# Shaping a helical minibinder against a CdiI immunity protein

A tyrosine stands out from a helix near the end of the target, offering both an aromatic ring to lean on and a hydroxyl for hydrogen bonding. The target is a CdiI immunity protein domain-containing protein from Pseudomonadota, possibly just one domain of it.

Target sequence: MRNDPAYLASLGELATLKNAIGAWFHQDAYLDFASDEDVWDDMFAGHDSEARQLLMAQIAALLQRSDDAIVGLWNSQAHSHTFASGAEARHFFGSMLEYFYGRGHVA

Starting minibinder, 82 residues: EEEEEEEEEEEEEEEEESFLINIEVLLAMLIVAIQSILEEAAEEGGGPGDIDEVREAIIEKIEKRLEMIIEEIEEYEERLRR

A model of the two together, with the target as the first chain:
Amino acid sequence: MRNDPAYLASLGELATLKNAIGAWFHQDAYLDFASDEDVWDDMFAGHDSEARQLLMAQIAALLQRSDDAIVGLWNSQAHSHTFASGAEARHFFGSMLEYFYGRGHVA
Amino acid sequence: EEEEEEEEEEEEEEEEESFLINIEVLLAMLIVAIQSILEEAAEEGGGPGDIDEVREAIIEKIEKRLEMIIEEIEEYEERLRR
Repeated sequence: MRNDPAYLASLGELATLKNAIGAWFHQDAYLDFASDEDVWDDMFAGHDSEARQLLMAQIAALLQRSDDAIVGLWNSQAHSHTFASGAEARHFFGSMLEYFYGRGHVA
Repeated sequence: EEEEEEEEEEEEEEEEESFLINIEVLLAMLIVAIQSILEEAAEEGGGPGDIDEVREAIIEKIEKRLEMIIEEIEEYEERLRR
């Protein structure tokens, strides 16, 4: 279901990222996970190698957009919490990207 | 035989794409780090001495990310030699 090409196409631009945010940051996410890093670990594990690269590339692409665009993507998909400002949203995605990079790039 | 050649070309394209994605990721991380430094400086009501500290913090982030980019290049070159 999550990797269904028709569903992913229906999400449009940045579909891999939108799907991941909606699936992992649902209204009860922090009942299942103790921290942001626990959610991120499960999210990364829930994507195969190709999907992980797409996810990271799409986060990087999102971070080059305006604060409003970043908050807009989050508000359209996430139900776990909101951000007080666009700067907070940008920092969250940046931290998530850094976490994924370090996990995918084991030294 | 032709299928093997197509698979090799696809593998090379995937390695190049993966490398370029990793570079884009590192640049995005650098930009976010610089934005955080500038936001902290603005919140502290920056004076003239704070400008020098902000400059040094930004340079440090740039230097760290350049080291990581060099590592990505070296790893990519190693994969091409196999």

All structures and binding outcomes here are computed predictions, not measurements.

That tyrosine is Tyr101. At the start it meets Val25, Leu26 and Met29 on the binder's first helix, and Met68 and Glu72 on the second. Each variant is made from the best design so far, called the parent, and compared with it. Swaps carry forward only when a variant becomes the new parent.

## 1. A28S+E39D+E72D

Is A28S+E39D+E72D predicted to bind worse than the parent? Yes, far worse. In the parent, Ala28 rests on target Ala60, Glu39 grazes target Ala87, and Glu72 hydrogen-bonds to target Tyr101 and His105. The variant cannot be placed reliably on the target, and this comparison alone cannot divide the blame.

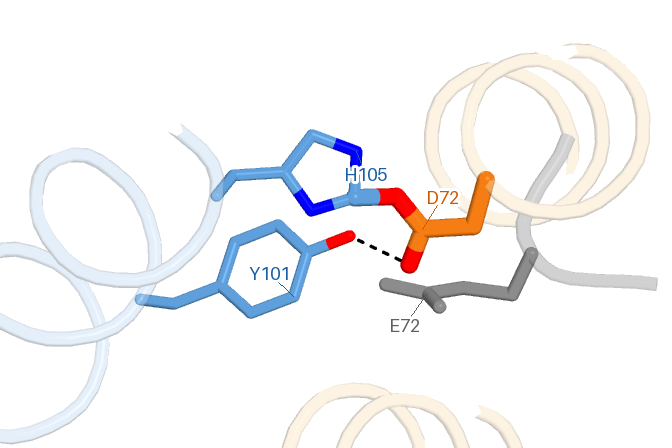
E72D beside target Tyr101 and His105, with the old side chain gray, the new one orange and target residues blue. Throughout, dashed lines are the polar contacts of just the one model drawn; the text goes by what most predictions agree on, which may be fewer bonds.

## 2. I21R

Is the I21R variant expected to hold onto the target as well as before? No, it holds on less well. Ile21, on the binder's first helix, lies against target Ala57. A long, charged arginine probably suits that small nonpolar spot poorly, though no dependable pose shows where it goes.

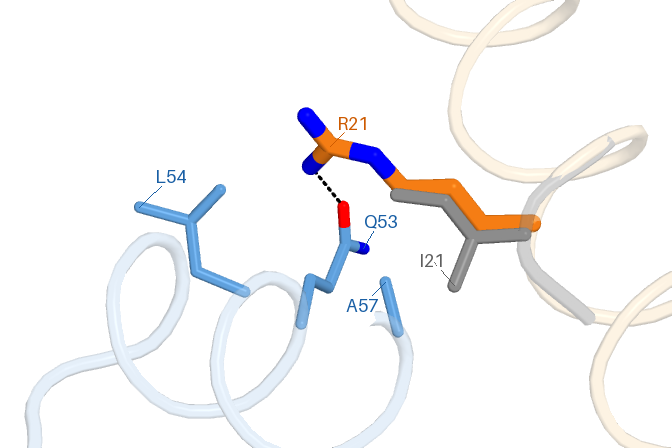
I21R with target Gln53, Leu54 and Ala57.

## 3. E72D

Does E72D alone hurt predicted binding? Yes, severely. The parent's Glu72 lies against target Tyr101 and hydrogen-bonds to both it and His105, whereas the variant has no trustworthy placement. Aspartate keeps the charge but is one carbon shorter, which suggests that reach matters here.

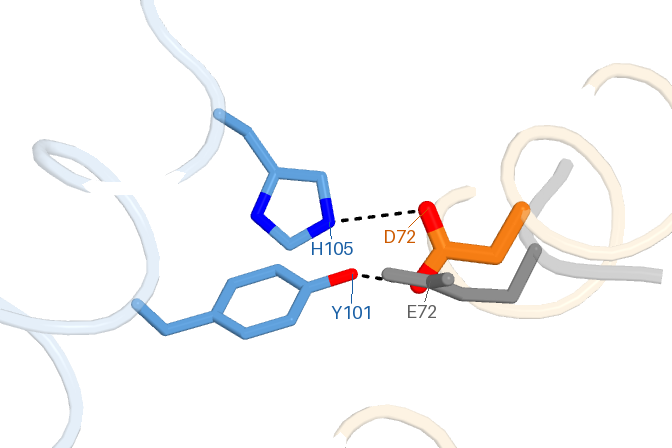
E72D with target Tyr101 and His105.

## 4. I21L

Is the I21L variant predicted to be the better binder? No, it is predicted to be worse, and its position on the target is uncertain. Leucine matches isoleucine in size and greasiness but branches farther from the backbone, so the fit against target Ala57 may depend on shape.

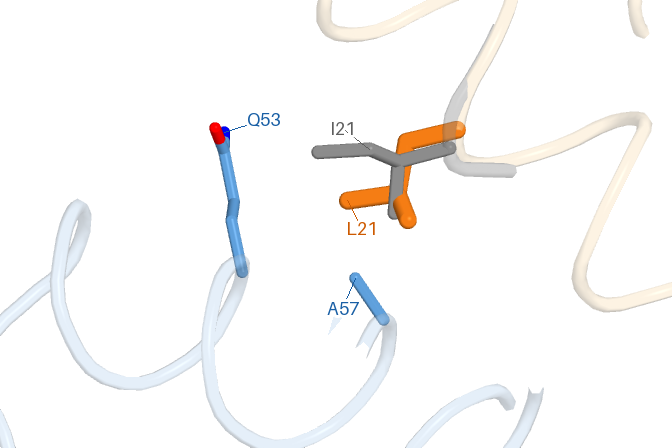
I21L near target Gln53 and Ala57.

## 5. I21V

Is I21V modelled as a weaker binder than the parent? No, they are comparable, and the parent stays. Binder Val21 keeps the contact with target Ala57. Valine, like isoleucine and unlike leucine or arginine, branches at its first side-chain carbon, which may be what this spot prefers.

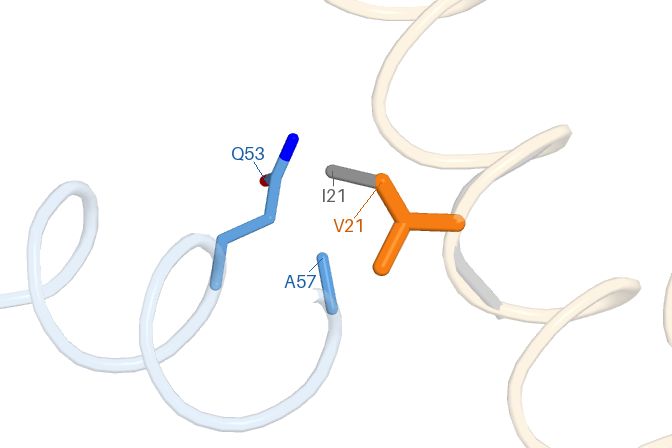
I21V near target Gln53 and Ala57.

## 6. I51M

Does the I51M variant keep the parent's predicted grip? Yes, it holds about as well, and the swap is not kept. Neither side chain at this second-helix position has a lasting contact with the target. Elsewhere, binder Gln35 settles against target Arg90, to no evident benefit.

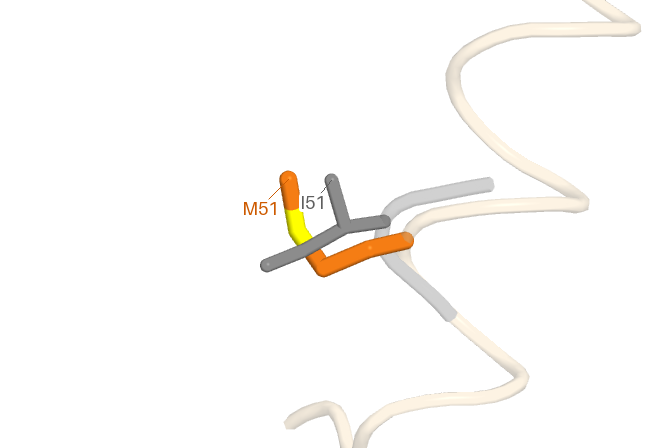
I51M, with no target residue close enough to draw.

## 7. I21R+L26F+A28Y

Does I21R+L26F+A28Y harm computed binding? Yes, greatly. The parent's Ile21, Leu26 and Ala28 sit against target Ala57, Tyr101 and Ala60, respectively. Enlarging all three may crowd the first helix off the target, but no reliable pose confirms this. I21R is unfavorable alone, and the shares of the other two are unknown.

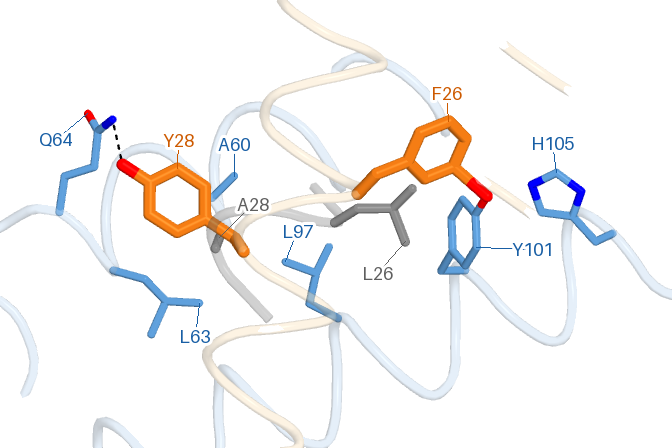
A28Y and L26F among target Ala60, Leu63, Gln64, Leu97, Tyr101 and His105.

## 8. N22Y

Is N22Y predicted to make a better binder? No, a far worse one. Asn22, on the binder's first helix, only brushes target Tyr101. There may be too little room for another aromatic ring, although the variant's placement is too uncertain to tell.

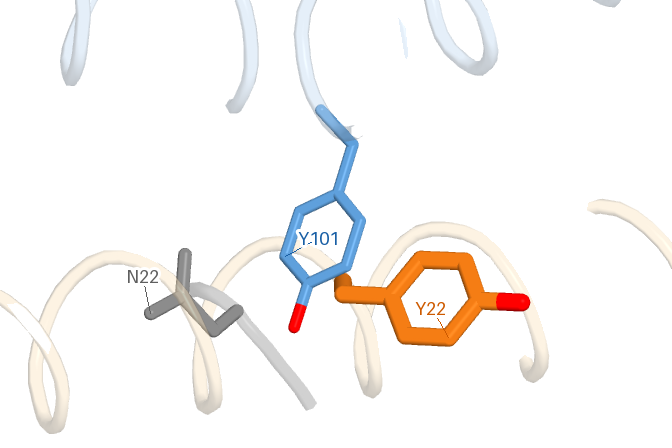
N22Y next to target Tyr101.

## 9. E24D+L26F+E75G

Is E24D+L26F+E75G expected to bind less well than the parent? Yes, much less well. The parent's Leu26 leans on target Tyr101, while its Glu24 and Glu75 skim target Ala60 and His105. No convincing pose emerges for the variant. Phenylalanine could crowd the tyrosine and glycine could loosen the second helix, but neither is tested alone.

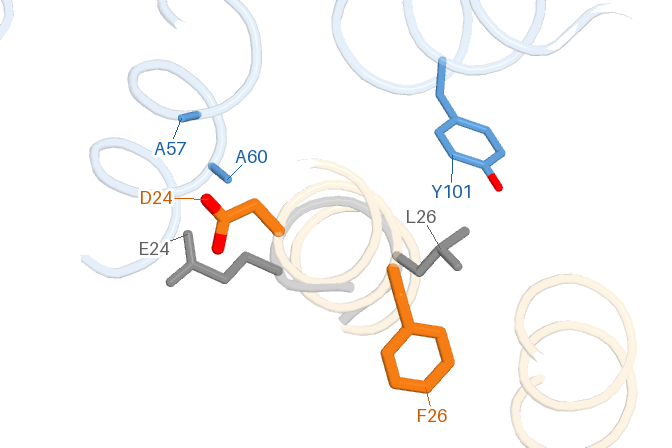
E24D and L26F with target Ala57, Ala60 and Tyr101, the variant laid onto the parent's pose.

## 10. L26I+E39R+E72Y

Is L26I+E39R+E72Y predicted to hold on as firmly as the parent? No, it holds less firmly. The swaps alter binder Leu26 and Glu72, both partners of target Tyr101, and reverse a charge near target Ala87. Losing the glutamate's hydrogen bonds is a plausible cause, but with three changes and an unsettled pose it remains a guess.

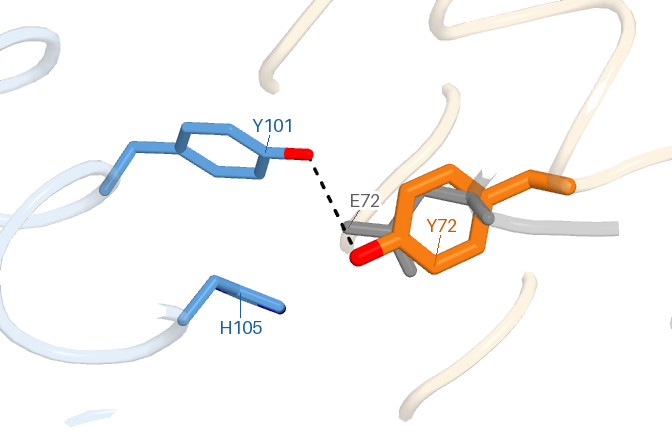
E72Y beside target Tyr101 and His105.

## 11. S18Q+L26V+E75Q

Does S18Q+L26V+E75Q weaken modelled binding? No, it is essentially unchanged, and the parent stays. Binder Ser18's hydrogen bond to target Gln53 gives way to a glancing touch from glutamine. Binder Val26 still rests on target Tyr101, and binder Gln75 stays at the fringe of target His105. The serine's bond appears dispensable in this combination.

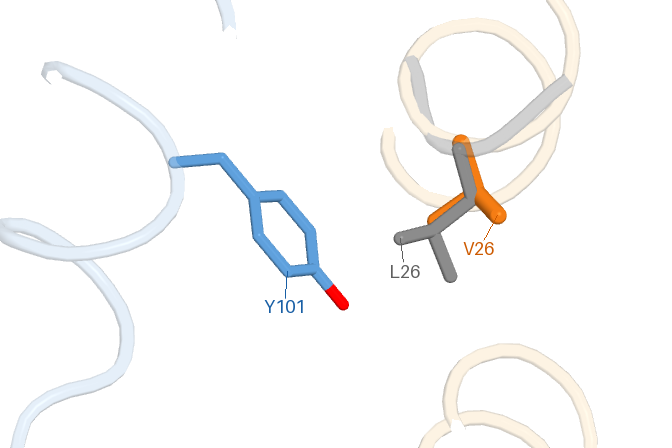
L26V beside target Tyr101.

## 12. M29I

Is the M29I variant predicted to outdo the parent? Yes, it is better and becomes the new parent. Met29, on the binder's first helix, contacts target Leu97, Glu98 and Tyr101. Isoleucine keeps the first two and gives up the tyrosine. A shorter, less flexible side chain may fit more neatly and lose less freedom on binding.

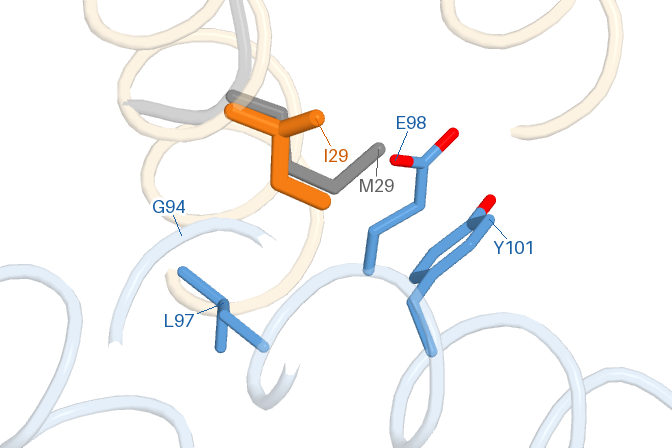
M29I with target Gly94, Leu97, Glu98 and Tyr101.

## 13. E12R+S36D+R79V

Is E12R+S36D+R79V computed to bind worse than the parent? No, it is better, and all three swaps carry forward. On the binder's first helix, Ser36 hardly reaches target His91, whereas Asp36 lies against it and forms a hydrogen bond. A carboxylate is a good acceptor for a histidine ring's NH, making this the likeliest explanation. Binder positions 12 and 79 have no persistent target contact before or after, but could contribute indirectly.

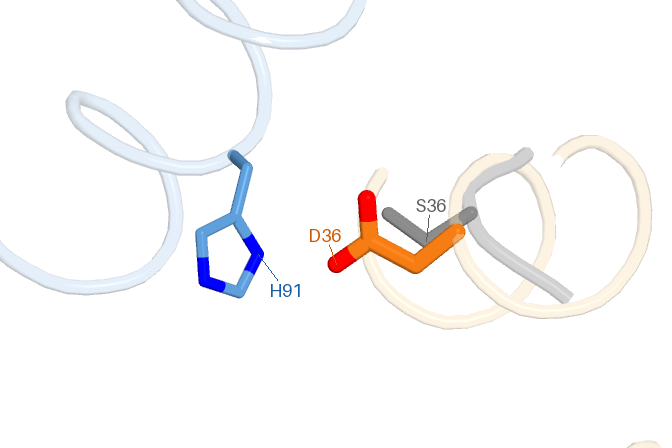
S36D beside target His91.

## 14. I29M+D36S+R81S

Is I29M+D36S+R81S expected to grip the target as well as before? No, far less well. Binder Met29 regains target Tyr101, binder Ser36 loses the hydrogen bond to target His91, and binder Glu39 no longer nestles against target Ala87. Binder position 81 stays outside the interface. Undoing two earlier swaps probably explains the drop, though their effects cannot be separated.

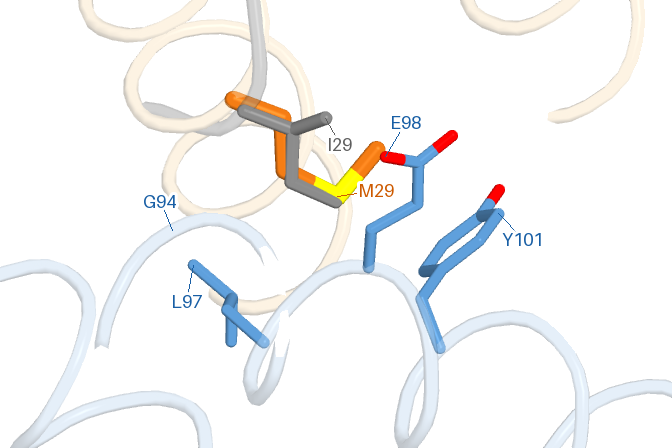
I29M with target Gly94, Leu97, Glu98 and Tyr101.

## 15. E3S+E10L+R65Y

Does E3S+E10L+R65Y hurt predicted binding? No, it helps, and this variant becomes the parent. On the binder's second helix, Arg65's salt bridge to target Glu98 is replaced by a hydrogen bond from Tyr65, while binder Met68 eases away from target Tyr101. Binder positions 3 and 10 have no regular target partner in either form. The stiffer tyrosine may present its donor more steadily, but the contacts do not clearly explain the gain.

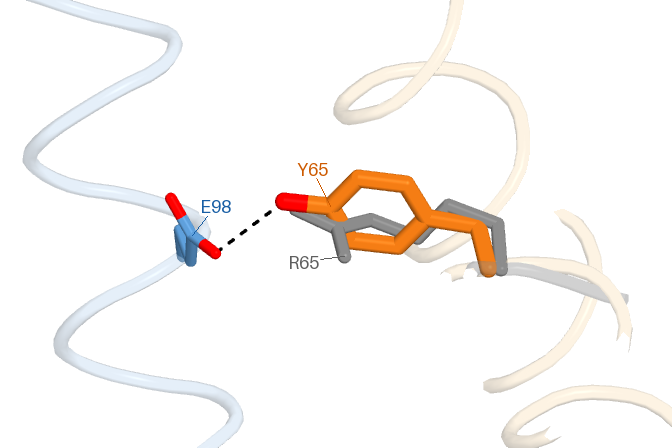
R65Y beside target Glu98, the earlier binder laid onto the variant's pose.

## 16. V25A

Is the V25A variant predicted to be the stronger binder? No, the two are comparable, and valine stays. Val25, on the binder's first helix, touches target Met56, Leu97 and Tyr101, of which alanine retains only Leu97. Binder Tyr65 now also lies against target Glu98, which may offset the loss.

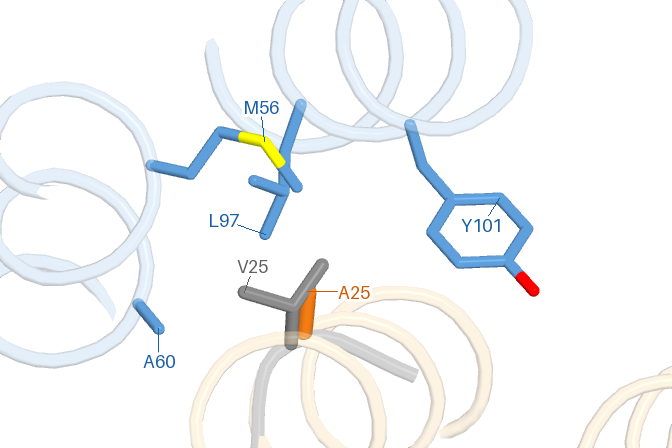
V25A among target Met56, Ala60, Leu97 and Tyr101.

## 17. N22V+V25L+D36S

Is N22V+V25L+D36S modelled as a poorer binder than the parent? Yes, far poorer. Binder Asn22 by now rests on target Tyr101, which Val22 only grazes. Binder Leu25 keeps target Met56 but loses Leu97 and Tyr101, and binder Ser36 hydrogen-bonds to target His91 without aspartate's close fit. Binder Ser18 and Ile21 also lose their hold on target Gln53, as does binder Glu39 on target Ala87. Such scattered losses suggest a shifted first helix, perhaps wedged up by leucine, though no swap is isolated.

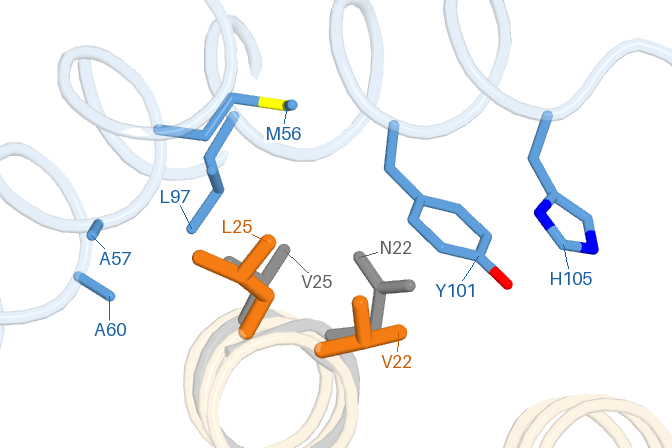
V25L and N22V with target Met56, Ala57, Ala60, Leu97, Tyr101 and His105.

## 18. S18T+I31Q+M68L

Does S18T+I31Q+M68L hold on as well as the parent in the prediction? Yes, just as well, and the parent stays. Binder Thr18 preserves the hydroxyl and the hydrogen bond to target Gln53, and binder Leu68, like methionine, only skims target Tyr101. Binder Gln31 adds a hydrogen bond to target Gln64 where isoleucine has no steady partner. Such a bond may earn little because water competes for both groups.

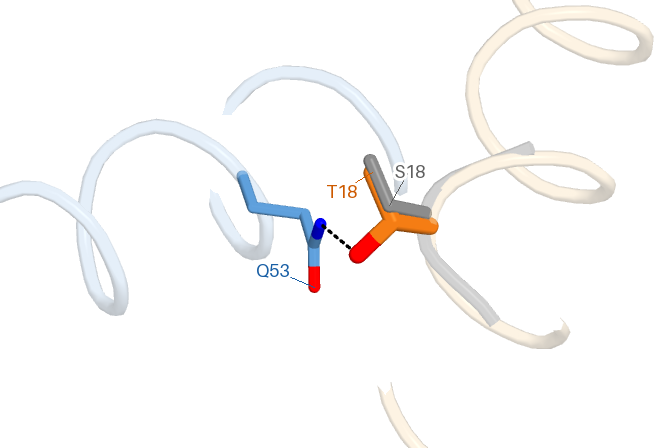
S18T beside target Gln53.

## 19. S18T+I21V+E24A

Does S18T+I21V+E24A reduce expected binding? No, it is essentially unchanged, and the swaps are not kept. Binder Thr18 still hydrogen-bonds to target Gln53, and binder Val21 covers target Gln53 and Ala57 as isoleucine does. Binder Ala24 gives up glutamate's salt bridge to target Arg2 and just brushes target Ala60, so that bridge seems optional here.

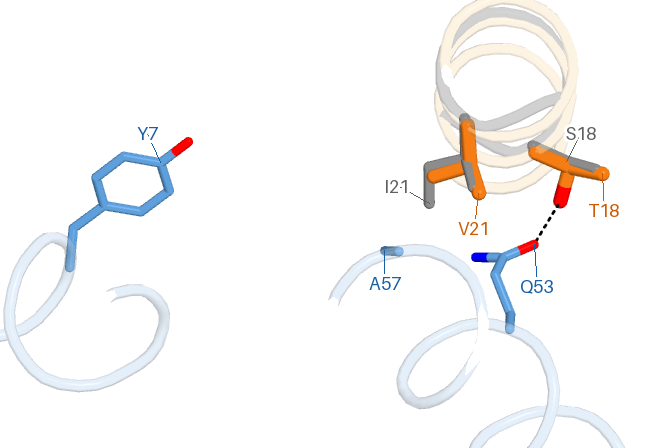
I21V and S18T with target Tyr7, Gln53 and Ala57.

## The resulting design

The best design overall is variant 15, which carries E3S+E10L+E12R+M29I+S36D+R65Y+R79V. It is predicted to bind far better than the start, and its interface is modelled with confidence.

Final sequence: EESEEEEEELEREEEEESFLINIEVLLAILIVAIQDILEEAAEEGGGPGDIDEVREAIIEKIEKYLEMIIEEIEEYEEVLRR

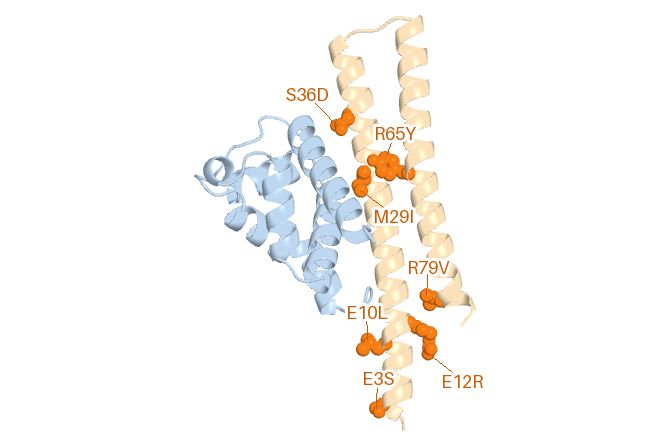
The whole final complex, with the target pale blue, the binder pale orange and side chains that differ from the start as orange spheres.

## What this target wants from a binder

The predictions favor a stripe of compact nonpolar side chains along the binder's first helix. Ile21 meets target Gln53 and Ala57, Val25 meets target Met56, Leu97 and Tyr101, Ala28 meets target Ala60, and Val32 meets target Leu63 and Gly94. At binder position 29, against target Leu97 and Glu98, isoleucine is favored over methionine. Some trimming is tolerated: valine at 21, alanine at 25 and, alongside other swaps, valine at 26 against target Tyr101.

Around the stripe, the predictions favor polar groups that reach their partners. The clearest case is binder Glu72, bonded to target Tyr101 and His105. Binder Asp36 facing target His91 and binder Tyr65 facing target Glu98 also belong to improved designs, though neither is tested alone. The bonds from binder positions 18 and 24 appear more negotiable.

The binder swaps that the predictions disfavor on their own are aspartate at 72, tyrosine at 22, and arginine or leucine at 21. Larger side chains at 25, 26 and 28 appear only in combinations predicted to bind far worse, so added bulk there calls for caution.